User: The target is the bacterial transcriptional repressor CopY: MARQRSDERPKSRARTLPEKPLSPSEWRVMQACWKLGRTTIRDILLDIADRAPAMSYTTVHMLLSRIVEKGYLALEQDRGNNYYTAAVERESIVRLAAEDFVDNILAGEPKNLEILDEVLAARKAKRPRRRKSS

The starting nanobody, numbered sequentially along its chain, is: EVQLQESGGGLVQAGGSLRLSCAASGSISSIKAGGWYRQAPGKQREVVAVIDSSGTTDYVDSVKGRFTISRDNAKNTVYLQMNSLKPEDTAVYYCNVFLDIETFRGEWGKGTLVTVSS

Backbone model:
Amino acid sequence: MARQRSDERPKSRARTLPEKPLSPSEWRVMQACWKLGRTTIRDILLDIADRAPAMSYTTVHMLLSRIVEKGYLALEQDRGNNYYTAAVERESIVRLAAEDFVDNILAGEPKNLEILDEVLAARKAKRPRRRKSS
Amino acid sequence: EVQLQESGGGLVQAGGSLRLSCAASGSISSIKAGGWYRQAPGKQREVVAVIDSSGTTDYVDSVKGRFTISRDNAKNTVYLQMNSLKPEDTAVYYCNVFLDIETFRGEWGKGTLVTVSS
């Protein structure tokens, strides 16, 4: 019976599993990056301004640098321009954040889970109630 | 407590060069990010160039290839090398530096006038 050989699989360093969570401001920037795909700071600024109070160019540049350092974005410099691309899938990060919230903030306690259920139900309760012949 | 002093502005002919400096003094540990902004008469202040702690830079399109932002961490100073100056570059230039990234608020300099004659 042959023993297994040493592991030769490449290590994915560019996709750092979330060692540090995104801050609320970093989430706003990161949502723009997932929405826009390979993008620039100018397009990110425009997207954020459409949905939230404006951030300065220097602030967003600093946030992008932090997000890249945390491993959520990759920076590519091409012909004098900086391009940012998500290094992790949005669904994976949202799932991890949700699981962490349930496990560590809600601590799995039944009454805390009941609160979460109520919050979620309230969001879904706005389904239209149709009336025939009106 | 922290003071920013811009210098290096002045009058220059079109096609000329200037180097702006922004030195931070007072109770300061290190610059985490920096930028240069400019405001022409009757206009809103606009970004020119930014640099972060890793040295990554970004520029407004109108200055790409002509302006270079840099910094010297030992001197707590941010620089803007301005080449191939145009009359449209005439403005008061302001530096903006961040000493603490947790607050996302920076310190602003008082400005230095750059006039580019045709």

Model: Every structure and outcome here is a computed prediction, not a measurement.

User: Which direction does binding move with D52->V/D58->Y in the binder?

Model: Sharply downward, by prediction. In the starting CDR2, D52 rests against target H61 and S65 and hydrogen-bonds to the serine, while D58 packs against and hydrogen-bonds to target Y57. The variant has no reliable pose, so its contacts are unknown. Losing those polar pairings may be the cost, but this step cannot separate the two changes.

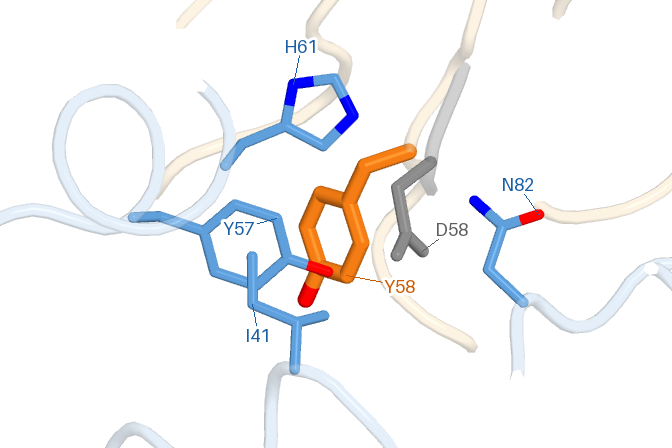
D58->Y is overlaid on the earlier pose near target I41, Y57, H61 and N82, with the old side chain gray, the new one orange and target residues blue. Dashes in these pictures mark polar contacts in a single prediction; the text follows the consensus of the predictions, so the two can differ.

User: True or false: relative to the baseline, D52->T alone would favor binding.

Model: False; it is predicted to disfavor binding. The variant cannot be placed with confidence. Threonine is polar, but it is branched and uncharged, and may not reach target S65 as aspartate does.

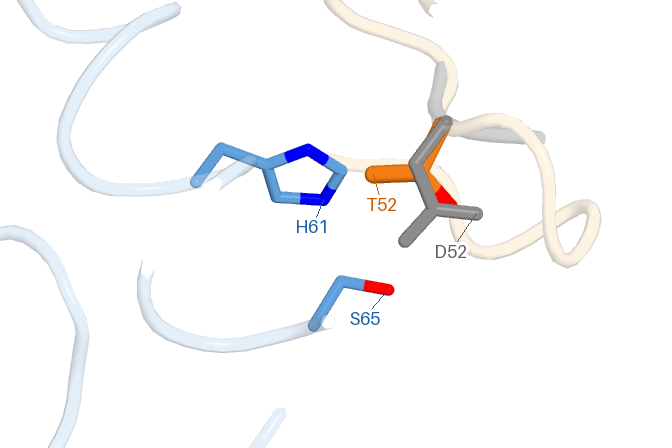
D52->T is overlaid on the earlier pose beside target H61 and S65.

User: What happens to binding in the I101->L variant?

Model: Predicted binding stays put. I101 in CDR3 lies against target M62 and R66. Leucine keeps the methionine contact and meets R66 through a backbone hydrogen bond instead, so either hydrophobic shape seems acceptable. The starting design remains the baseline.

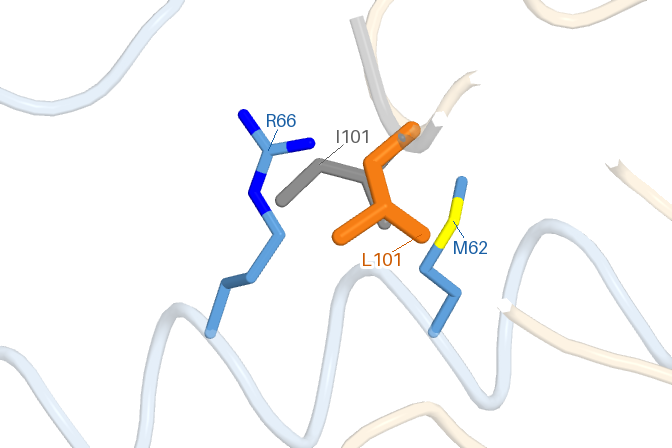
I101->L is shown with target M62 and R66.

User: Which way does binding move with V50->N/T56->L?

Model: Downward, in the prediction. Within CDR2, V50 nestles against target Y57, T58 and H61, while T56 only grazes target H61, L75, Q77 and N82. No dependable pose emerges for the variant. An amide may fit poorly in valine's place, though the leucine could also be responsible.

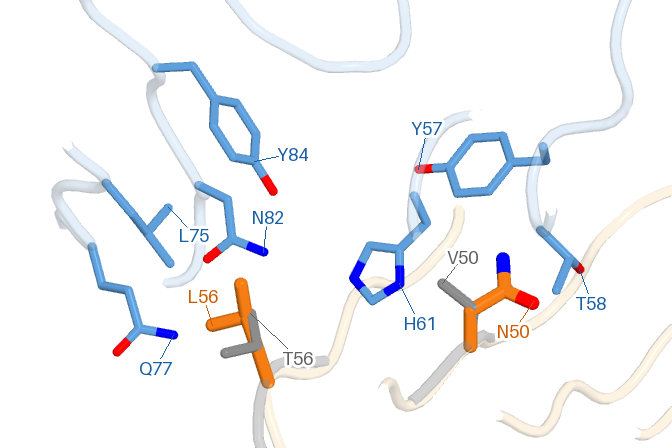
V50->N/T56->L is overlaid on the earlier pose near target Y57, T58, H61, L75, Q77 and N82.

User: True or false: F98->V would favor binding over the baseline.

Model: True; predicted binding improves, and this becomes the baseline. F98 in CDR3 contacts target T58 and M62, and valine keeps both while adding T59. The smaller side chain may let the loop settle better against that helix. The gain comes even though binder T57 loses its backbone hydrogen bond to target N82 and binder D58 stops packing against target Y57.

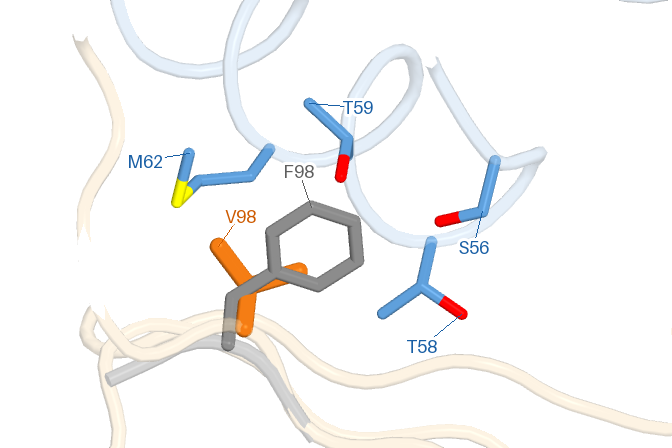
F98->V is shown near target S56, T58, T59 and M62, with the old binder overlaid on the new pose.

User: What happens to binding with E102->S/F104->N?

Model: It is expected to go down. In CDR3, position 102 has no lasting target contact before or after. F104 lies against target S25, M55 and T59, whereas asparagine keeps T59 and hydrogen-bonds to S25 but gives up M55. Binder D52 also loses a contact it has with target M62 in this baseline. A small amide may be a poor substitute for the broad ring, but neither change is isolated here.

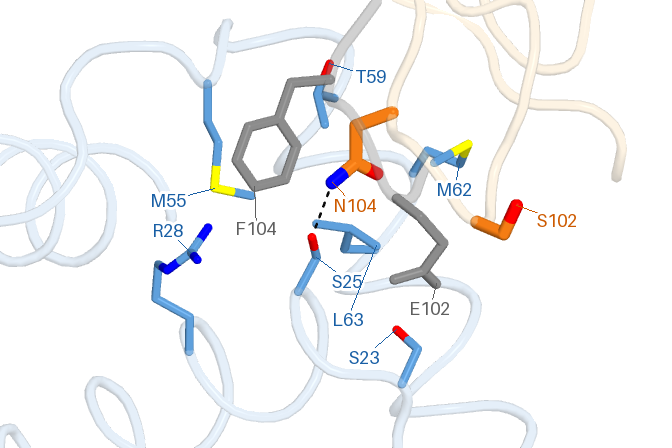
E102->S/F104->N is shown with target S23, S25, M55, T59 and M62.

User: Which direction does binding take with D52->Y?

Model: Steeply downward, as modelled. Baseline D52 touches target M62 and hydrogen-bonds to S65. The variant has no trustworthy pose, but a bulky ring plausibly cannot reproduce the short carboxylate's bond.

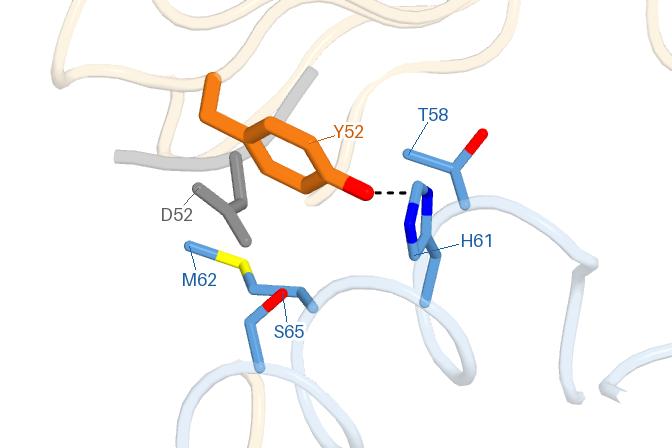
D52->Y is shown with target T58, H61, M62 and S65.

User: True or false: K32->I/D52->Q would favor binding.

Model: False; it is predicted to disfavor binding strongly, and the pose is uncertain. K32 in CDR1 only brushes target M62, while D52 supplies the hydrogen bond to target S65. Every step replacing D52 has fared worse, which casts suspicion on the longer, neutral glutamine without clearing the isoleucine.

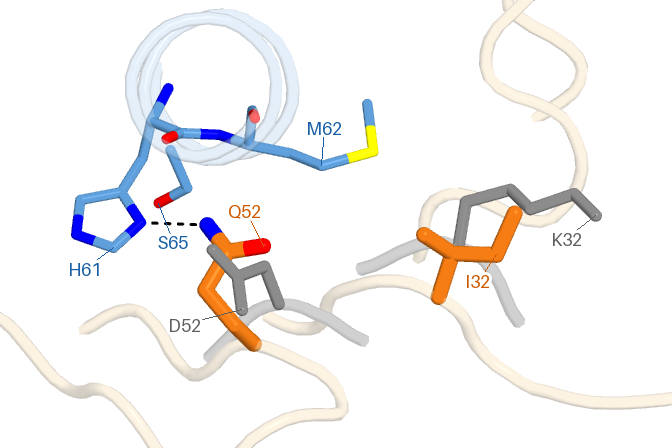
K32->I/D52->Q is shown with target H61, M62 and S65.

User: What happens to binding in the V50->I variant?

Model: Computed binding falls a long way. Isoleucine meets target Y57, T58 and H61 just as valine does, but binder D58 loses its hydrogen bond to Y57. The site may be so snug that an extra methylene disturbs the neighbors.

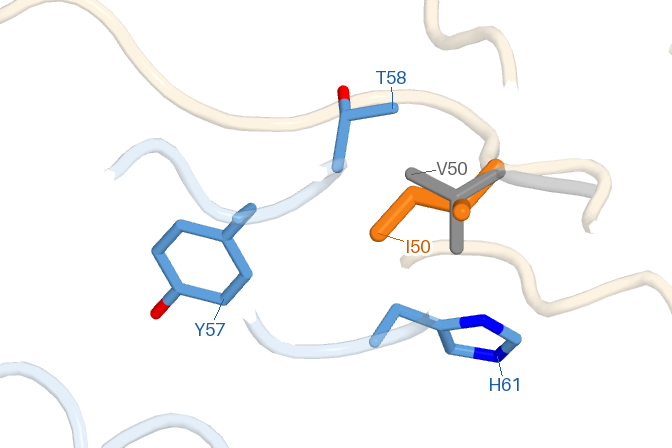
V50->I is shown with target Y57, T58 and H61.

User: Which direction does binding move with E102->I?

Model: Downward, by prediction. Neither side chain holds a stable target contact, so direct contacts do not explain it. Binder D52 loses its packing with target M62, and binder V98 with target T59, hinting at an indirect effect through loop shape or charge.

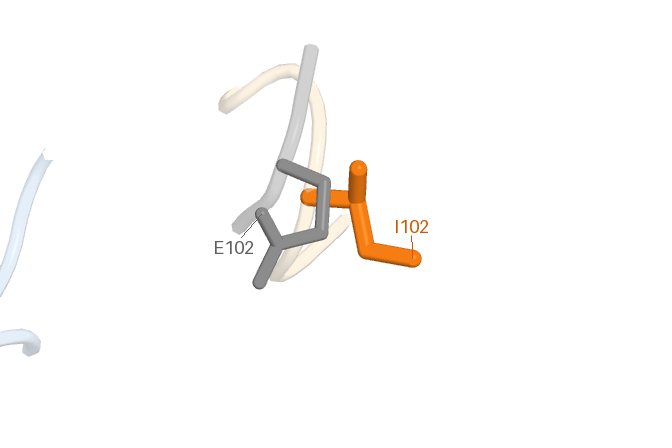
E102->I is shown with the old binder overlaid on the new pose and no target residue close enough to draw.

User: True or false: relative to the baseline, V50->T would favor binding.

Model: True, according to the prediction, and it joins F98->V in the baseline. Threonine keeps valine's packing against target Y57, T58 and H61 and adds a hydrogen bond to H61. Binder D52 trades its contact with target M62 for a hydrogen bond to H61 and packing against S65, and binder T57 regains its backbone bond to target N82. The site seems to suit a hydroxyl on a valine-shaped side chain, which neither isoleucine nor asparagine offers.

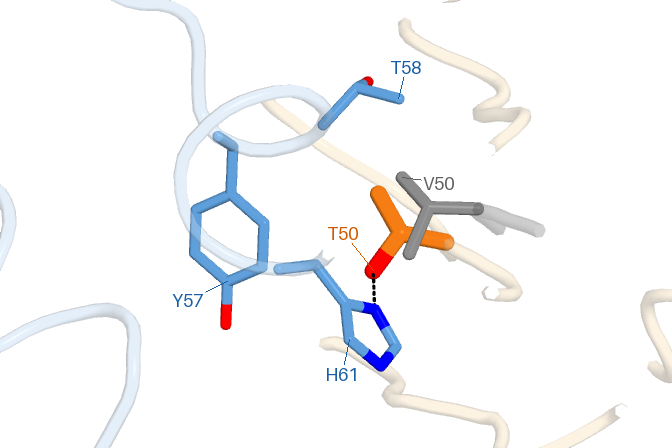
V50->T is shown with target Y57, T58 and H61.

User: What happens to binding with K32->Y/T56->H?

Model: It is predicted to drop. Tyrosine, like lysine, only skims target M62. Histidine turns threonine's glancing contact with target L75 into packing, but binder D52 loses its hydrogen bond to target H61, and binder F104 loses a baseline contact with target M62. Those losses may outweigh the gain, and either change could cause them.

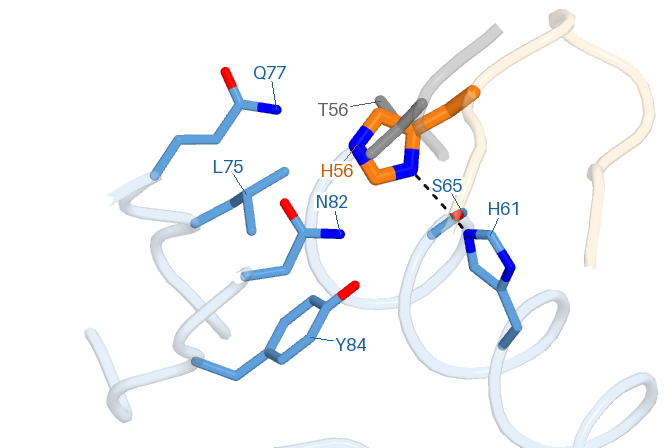
T56->H is shown with target H61, S65, L75, Q77, N82 and Y84.

User: Which way does binding move with G35->I?

Model: Far downward, as computed. G35 in CDR1 makes only faint contact with target T58, and the variant yields no convincing pose. Glycine may matter for the room it leaves, which a branched side chain would take from the target helix.

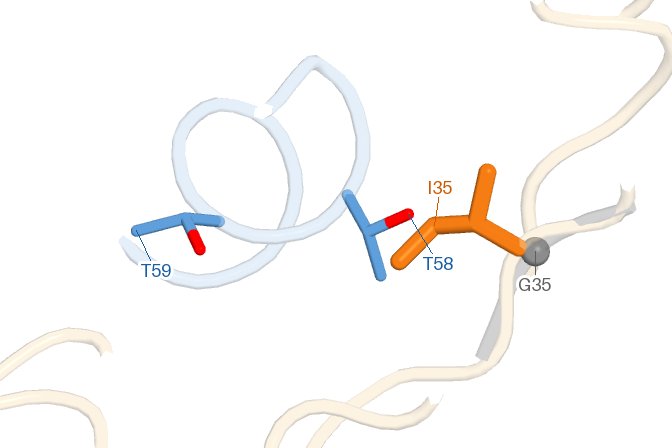
G35->I is overlaid on the earlier pose beside target T58 and T59.

User: True or false: G34->E would favor binding.

Model: False; predicted binding is essentially unaffected. This CDR1 position merely grazes target T58 with either residue. Binder E102 gains hydrogen bonds to target S23 and S25, while binder F104 loses contact with target M62, and these shifts may cancel. The change is not carried forward.

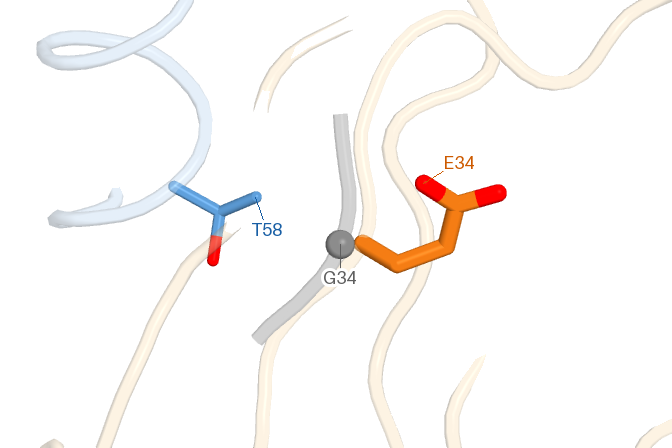
G34->E is shown with target T58.

User: What happens to binding in the T56->I/G106->E variant?

Model: It is predicted to go up, and both changes enter the baseline. Where T56 hardly reaches the target, isoleucine packs against target L75 and makes a backbone hydrogen bond to H61. In CDR3, G106 has no persistent contact, whereas glutamate hydrogen-bonds to target S56 and T59. Binder D52 loses its bond to target H61. A hydrophobic group beside leucine and a carboxylate beside hydroxyls both make chemical sense, but the credit cannot be divided.

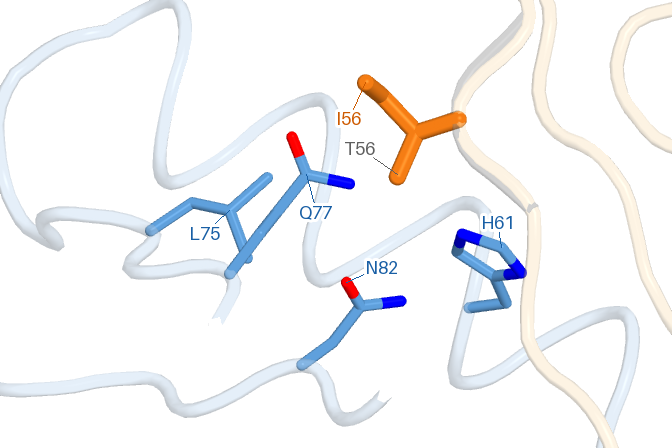
T56->I is shown with target H61, L75, Q77 and N82.

User: Which design is best overall, and what does this target want from a binder?

Model: The best carries V50->T/T56->I/F98->V/G106->E. It is predicted to bind far better than the start, with a confidently modelled interface: EVQLQESGGGLVQAGGSLRLSCAASGSISSIKAGGWYRQAPGKQREVVATIDSSGITDYVDSVKGRFTISRDNAKNTVYLQMNSLKPEDTAVYYCNVVLDIETFREEWGKGTLVTVSS

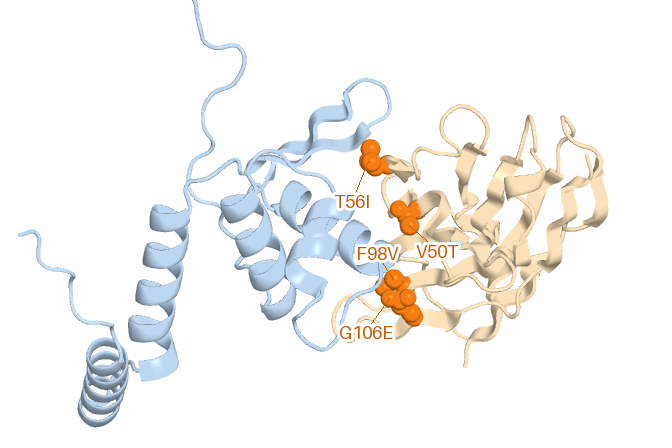
The whole final complex is shown with the target pale blue, the binder pale orange and the side chains that differ from the start as orange spheres.

The predictions favor a close fit along the target helix from Y57 to R66. Binder A33, V98, I101 and F104 gather hydrophobic surface around target M62, with valine preferred to phenylalanine at 98 and leucine tolerated at 101. The framework also takes part, though no step tests it: binder Y37 and V47 lie against target Y57, Y37 hydrogen-bonds to target T58, and binder K64 to target N81.

In CDR2, they favor a compact hydroxyl-bearing residue at 50 for target H61 and aspartate at 52 for target S65, with binder D58 retained to hydrogen-bond to target Y57 and N82. Isoleucine at 56, against target L75, and glutamate at 106, reaching target S56 and T59, are favored as a pair.

They disfavor replacing binder D52, adding bulk at 35 or 50, and putting isoleucine in place of E102, despite its lack of steady contact. Giving up the aromatic ring at 104 also looks unfavorable, though that evidence comes only from a paired change.